Student: The target is the bacterial acetone carboxylase gamma subunit: MNIPGEDRTQCDVCSSLSESEYGYSKYGWPDHDVDLPDAAGSLVMVKDLKPLSERKLQLWRCPGCGAWFLYTTDYEYLTNGTEDEQFLTRLSEEEAAEYLNRPEAP

The starting binder is: SREEAVEIAYRIFAPVYRKLGLEIDLSPEELVEALGSREFQDRFAEAVRDNRELLWELARAALEFVEDEHLRRQMMNFIDNVADRLQ

This is the structural model for those sequences.
Amino acid sequence: MNIPGEDRTQCDVCSSLSESEYGYSKYGWPDHDVDLPDAAGSLVMVKDLKPLSERKLQLWRCPGCGAWFLYTTDYEYLTNGTEDEQFLTRLSEEEAAEYLNRPEAP
Amino acid sequence: SREEAVEIAYRIFAPVYRKLGLEIDLSPEELVEALGSREFQDRFAEAVRDNRELLWELARAALEFVEDEHLRRQMMNFIDNVADRLQ
Repeated sequence: MNIPGEDRTQCDVCSSLSESEYGYSKYGWPDHDVDLPDAAGSLVMVKDLKPLSERKLQLWRCPGCGAWFLYTTDYEYLTNGTEDEQFLTRLSEEEAAEYLNRPEAP
Repeated sequence: SREEAVEIAYRIFAPVYRKLGLEIDLSPEELVEALGSREFQDRFAEAVRDNRELLWELARAALEFVEDEHLRRQMMNFIDNVADRLQ
């Protein structure tokens, strides 16, 4: 029995996403790459909180159930490329509202 | 080429230095090496503290004109580090 609005595991789009997802890549070492789950690619960016930064801070939303996610990235320089991390974190409605109310940086 | 990208990076810094009333006392190669220096990041942060729009001018120019991906990310990392110091 489904209880409407209470079980996010029923979403066809984002149910496979956990509370925290992690991606990693390193130039020259592709065997260690870890992609975000494919479902992350279905999420829609609603707000770009740091548009002039390569360390991303973005508010994303599931188009299927309306769940909110925070997408952040980090990176380090290497001699021949970069080492990159991605973080995708499920937000409560209260946490998402705080990000929605922030002014966008230039 | 890398030499061309380094020259472009230097030219992007020049108008920012001029608006700060400063002279670049580094060669283009020395400037690129300095981007990773904590001391240089600290000094640049102090130089732009009262003119933060100059940091964003640098960021926009780097994104528009530096086509070499590695150097562009190096410049953006410098800008990110300077911005953190202004917090």

Tutor: All structures and binding effects here are computed estimates that experiments would need to confirm.

Student: Binder N77 packs against target Y75 and Y77 and hydrogen-bonds to Y75 through backbone, while binder D80 hydrogen-bonds to target S53 and Y75. Is binding gained or reduced with N77→L and D80→Y?

Tutor: Reduced, in the prediction, and no reliable pose emerges. Tyrosine may be too bulky for the aspartate's polar site. The start remains our reference, which only an improvement replaces.

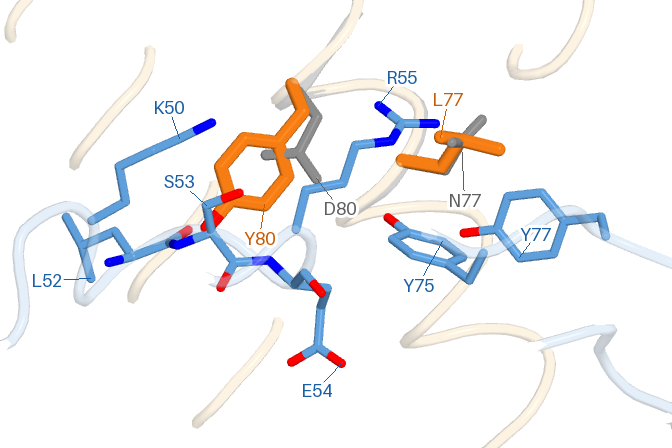
D80→Y and N77→L overlaid on the earlier pose near target S53, R55 and Y75, with old side chains gray, new ones orange and target residues blue. In every panel, a dashed line is a polar contact in that particular model; a bond that most other predictions lack is treated as absent in the text.

Student: Binder D42 and A47 make no lasting contact, and L63 grazes target L52. Does binding survive D42→E, A47→L and L63→K intact?

Tutor: Yes, predicted binding is about the same, so the reference stays. K63 bonds to target L52's backbone and pairs with E54, but binder R73 loses its bonds to target E54, T82 and D84. The changes may cancel.

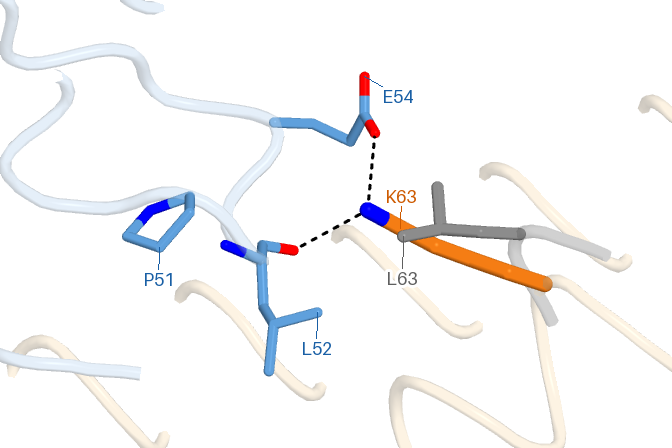
L63→K beside target P51, L52 and E54.

Student: Binder W56 rests on target L52 and P106, H70 skims target residues 77–81, and N77 meets target Y75 and Y77. Predict the outcome of W56→N, H70→E and N77→Y on complex formation.

Tutor: It is predicted to be strongly favoured, making this the reference. Binder Y77 keeps the old contacts and adds packing and a hydrogen bond with target E76. N56 and E70 gain nothing, so the ring lying along the target's strand is the likeliest contributor.

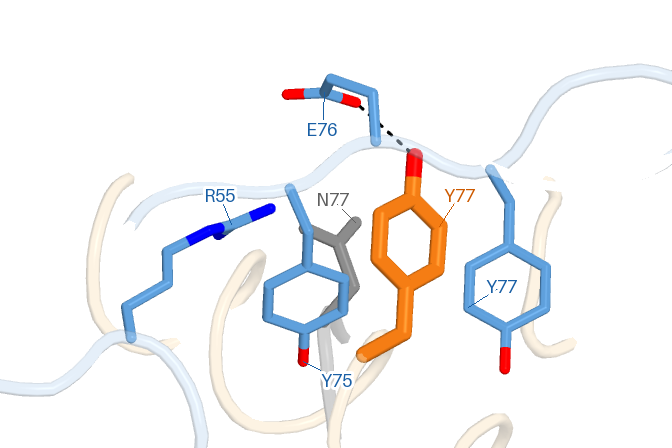
N77→Y with target Y75, E76 and Y77.

Student: Binder Q74 now only brushes target Y77, and binder D84 forms a salt bridge with target R55. Tell me what Q74→L and D84→E do to affinity.

Tutor: They raise predicted affinity, and both carry forward. L74 packs on target Y77, with a backbone hydrogen bond too. E84 keeps the salt bridge, though near target D74's like charge. Leucine plausibly suits the aromatic surface better.

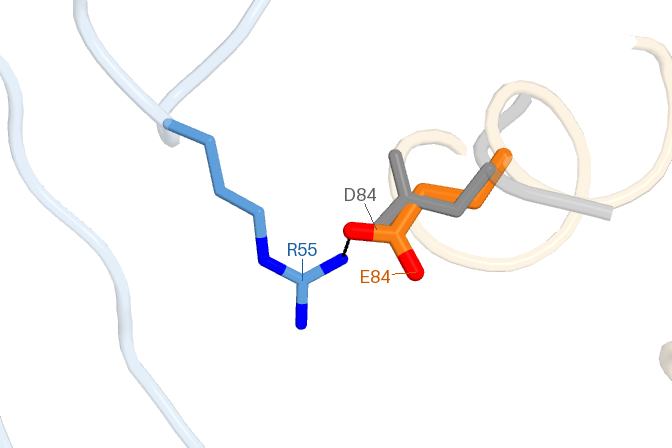
D84→E beside target R55.

Student: Binder E70 hardly reaches target Y77, while binder Y77 lies along target residues 75–77. Is binding gained or reduced with E70→R and Y77→V?

Tutor: Sharply reduced, by prediction. R70 bonds to target N80's backbone, but V77 loses target E76 and the backbone hydrogen bond to Y75. Valine is probably too short to replace the ring.

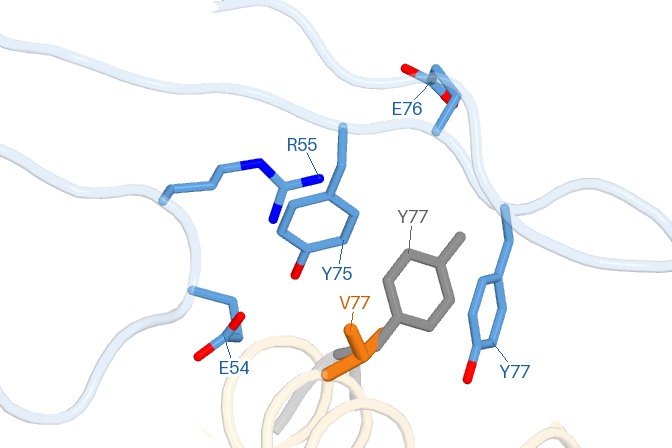
Y77→V with target Y75, E76 and Y77.

Student: Binder A59 touches target L52, and M76 packs on target E54 and shares a backbone hydrogen bond with Y75. Does binding survive A59→Y, M76→Q and Y77→V intact?

Tutor: No, it is predicted to weaken greatly, with no trustworthy pose. Losing the tyrosine at 77 is again a suspect, though the other mutations may contribute.

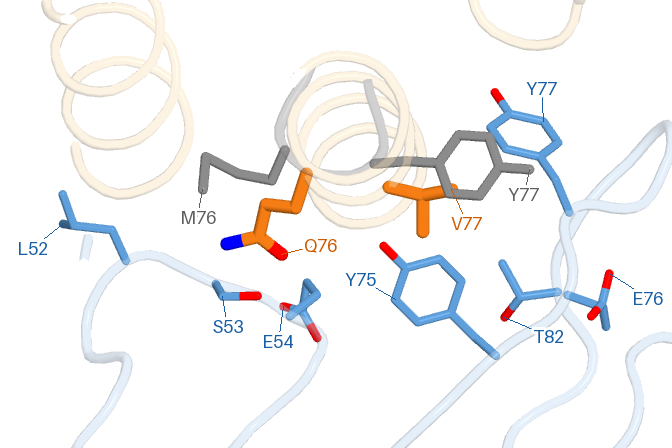
Y77→V and M76→Q near target E54, Y75 and E76.

Student: Binder N56 sits on target L52 and P106, E70 grazes target Y77, and R73 pairs with target D84. How do N56→Y, E70→R and R73→I affect complex formation?

Tutor: It is predicted to be favoured, and this becomes the reference. Y56 keeps the same partners and I73 packs on target Y77. R70 hydrogen-bonds to that tyrosine and to the backbone of target L78, T79 and G81. Arginine's reach and multiple donors seem suited to this turn, although binder L74 loses its backbone bond.

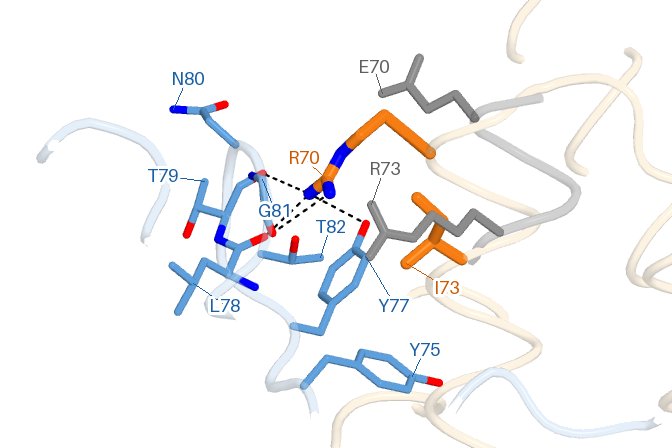
E70→R and R73→I beside target Y77 through T82.

Student: Binder R60 packs on target L52, I73 on target Y77, and binder Y77 along the strand. What do R60→W, I73→R and Y77→R do to affinity?

Tutor: They lower predicted affinity steeply, leaving the pose uncertain. Flexible, charged arginines may cover the target's tyrosines poorly, but W60's part is unknown.

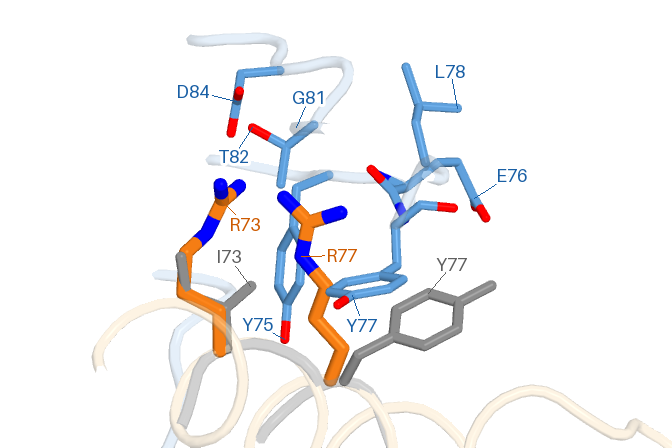
Y77→R and I73→R overlaid on the earlier pose near target Y75, E76 and Y77.

Student: Binder A59 contacts target L52, R70 holds the turn, and I73 touches target Y77. Is binding gained or reduced with A59→L, R70→G and I73→V?

Tutor: Greatly reduced, the prediction says. L59 and V73 keep their partners, but G70 gives up the turn's hydrogen bonds. Binder R60 and L63 also leave target L52, perhaps displaced by the larger leucine.

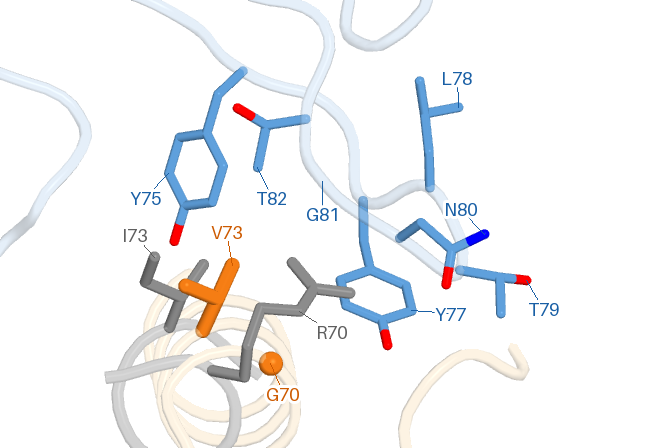
R70→G and I73→V beside target Y77 through T82.

Student: Binder Y56 covers target L52 and P106, I73 meets target Y77, and E84 pairs with target R55. Does binding survive Y56→R, I73→Y and E84→A intact?

Tutor: No, it is expected to weaken. R56 keeps its partners and Y73 adds target E54, but A84 loses steady contact. The missing salt bridge is a plausible cause.

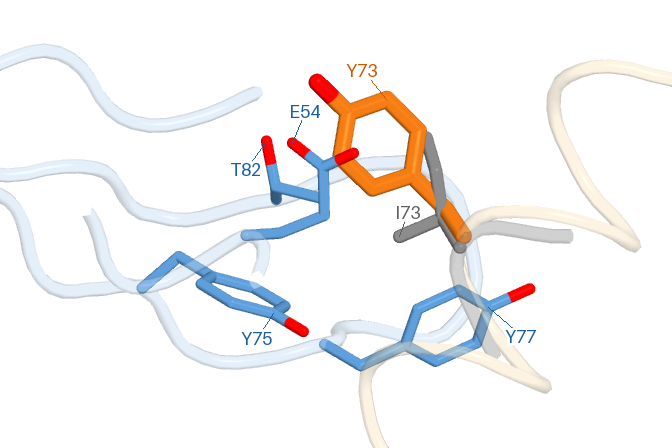
I73→Y with target E54, Y75, Y77 and T82.

Student: Binder R70 bonds to the turn, M76 packs on target S53 and E54, and binder Y77 follows the strand. Predict the outcome of R70→Y, M76→R and Y77→A.

Tutor: Complex formation is predicted to be heavily disfavoured, with no dependable pose. Removing both the arginine's donors and the ring at 77 probably strips too much away.

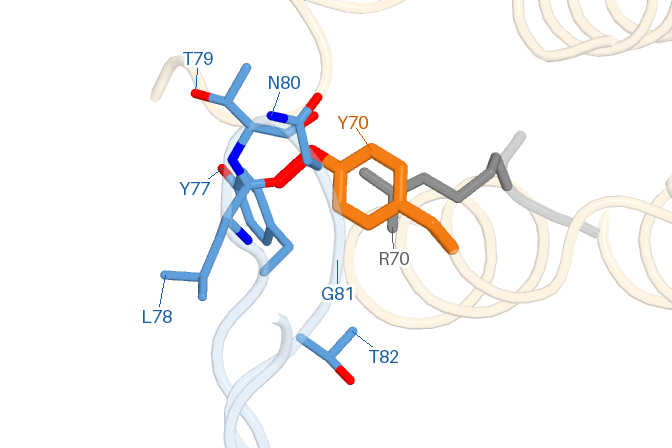
R70→Y beside target Y77 through T82.

Student: Binder L63 packs on target L52, L74 on target Y77, and R70 on the turn. What do L63→Q, R70→K and L74→I do to affinity?

Tutor: They lower it in the prediction. I74 still packs, but Q63 only skims target P51 and L52, and K70 finds no stable partner. Positive charge alone seems insufficient at 70.

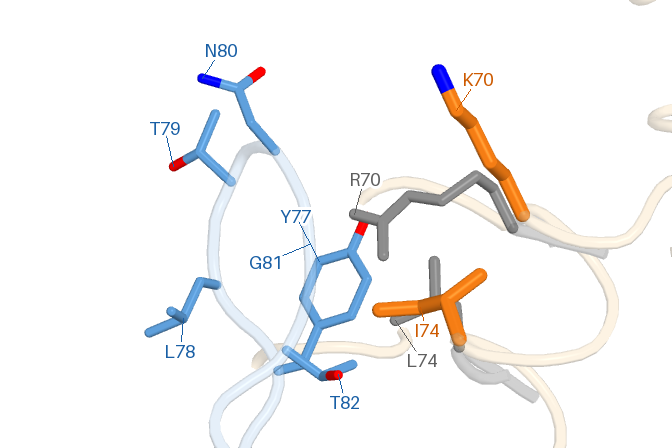
R70→K and L74→I beside target Y77 through T82.

Student: Binder R70 and I73 both lean on target Y77. Is binding gained or reduced with R70→E and I73→R?

Tutor: Predicted binding is reduced. E70 scarcely touches the target, while R73 regains target D84 and L74 its backbone bond. With Y56 retained, this reversal suggests that R70 and I73 help as a pair.

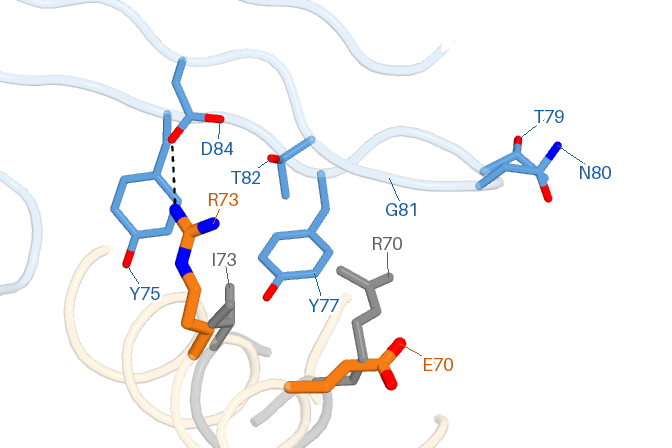
R70→E and I73→R near target Y77, G81 and D84.

Student: Binder A59 touches target L52, and D80 hydrogen-bonds to target S53, Y75 and the E54 backbone. Does binding survive A59→V and D80→Q intact?

Tutor: No, it weakens severely in the prediction, and no convincing pose appears. Glutamine is longer and neutral, so it may miss aspartate's bonds; valine could also crowd target L52.

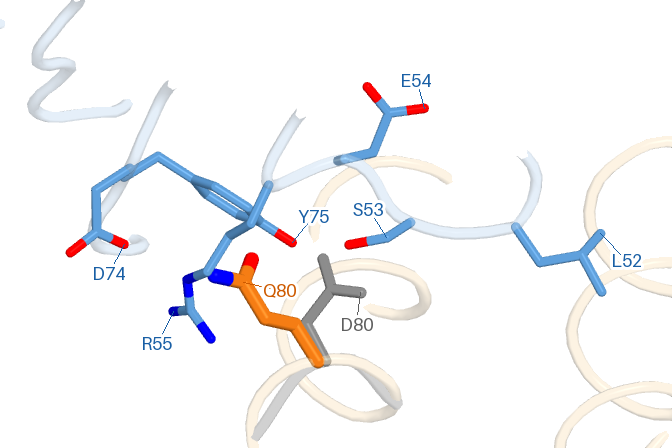
D80→Q overlaid on the earlier pose near target S53, E54, R55 and Y75.

Student: Binder L63 contacts target L52, R70 the turn, and E84 target R55. How do L63→M, R70→K and E84→Y affect complex formation?

Tutor: It is predicted to be disfavoured. M63 still packs, and K70 bonds to target N80 and the T79 backbone, but Y84 loses R55. The lost salt bridge and sparser bonding at the turn could both matter.

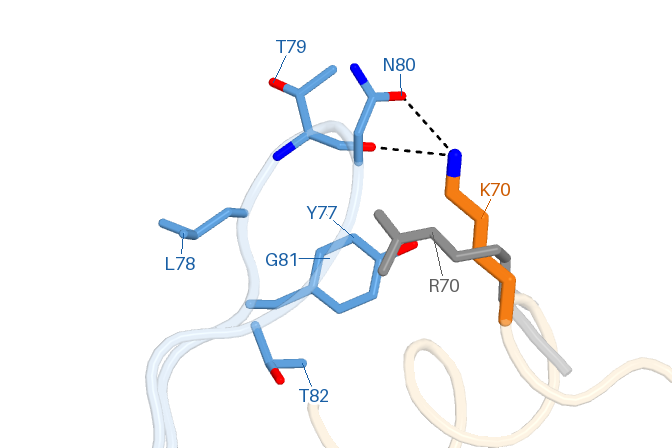
R70→K beside target Y77 through T82.

Student: Binder I73, L74 and Y77 all pack on target Y77. Tell me what I73→R, L74→K and Y77→S do to affinity.

Tutor: They lower predicted affinity markedly. All still touch that ring, and R73 pairs with target E54, but S77 loses target E76 and binder L63 leaves target L52. Serine keeps the backbone bond, suggesting that this bond cannot substitute for the tyrosine side chain.

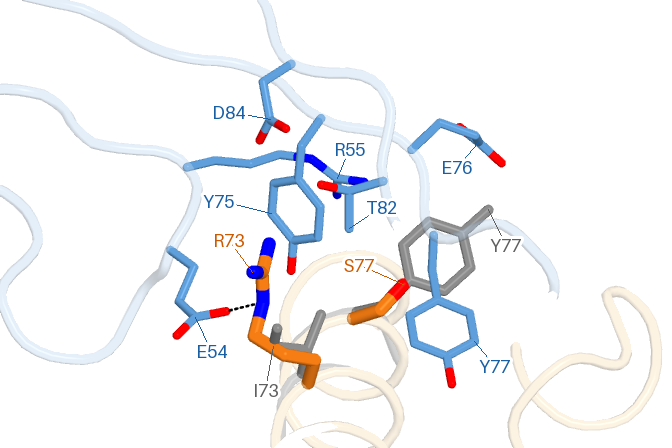
Y77→S and I73→R near target E54, E76 and Y77.

Student: Binder L74 rests on target Y77, and D80 sits among target S53, E54, R55 and Y75. Is binding gained or reduced with L74→I and D80→N?

Tutor: Drastically reduced, as predicted, with the pose in doubt. I74 kept its packing in an earlier variant, so suspicion falls on N80. Asparagine has aspartate's size but lacks its charge, which may matter beside target R55.

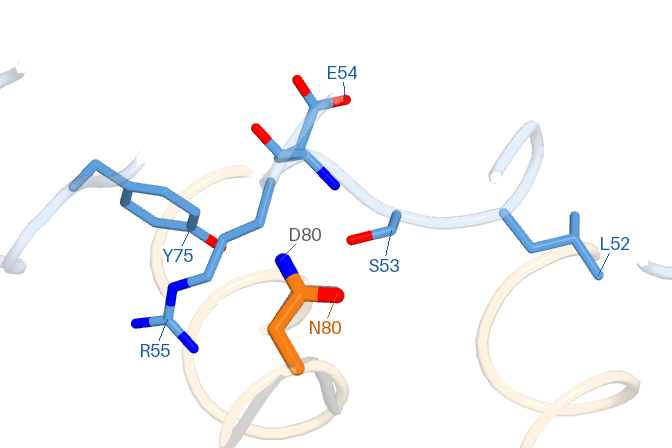
D80→N overlaid on the earlier pose near target S53, R55 and Y75.

Student: Which design comes out best?

Tutor: The reference carrying W56→Y, H70→R, R73→I, Q74→L, N77→Y and D84→E. Its modelled interface is confident, and it is predicted to bind far better than the start: SREEAVEIAYRIFAPVYRKLGLEIDLSPEELVEALGSREFQDRFAEAVRDNRELLYELARAALEFVEDERLRILMMYFIDNVAERLQ

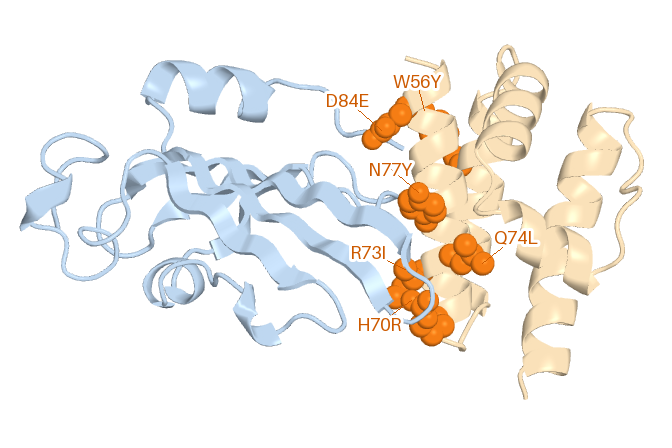
The final complex, with the target pale blue, the binder pale orange and side chains that differ from the start as orange spheres.

Student: What does this target want from a binder?

Tutor: The predictions favour tyrosine at binder 77 along target Y75–Y77, and aspartate at 80 among target S53, R55 and Y75. They favour arginine at 70 for the turn's backbone, aliphatic side chains at 73 and 74 against target Y77, and an acid at 84 for target R55. Binder Y56, A59, R60 and L63 cover target L52, while M76 packs on target S53 and E54.

They argue against replacing binder Y77 or D80, shortening R70, removing the charge at 84 or enlarging A59. Every variant changes several residues, so each single-position preference remains an inference.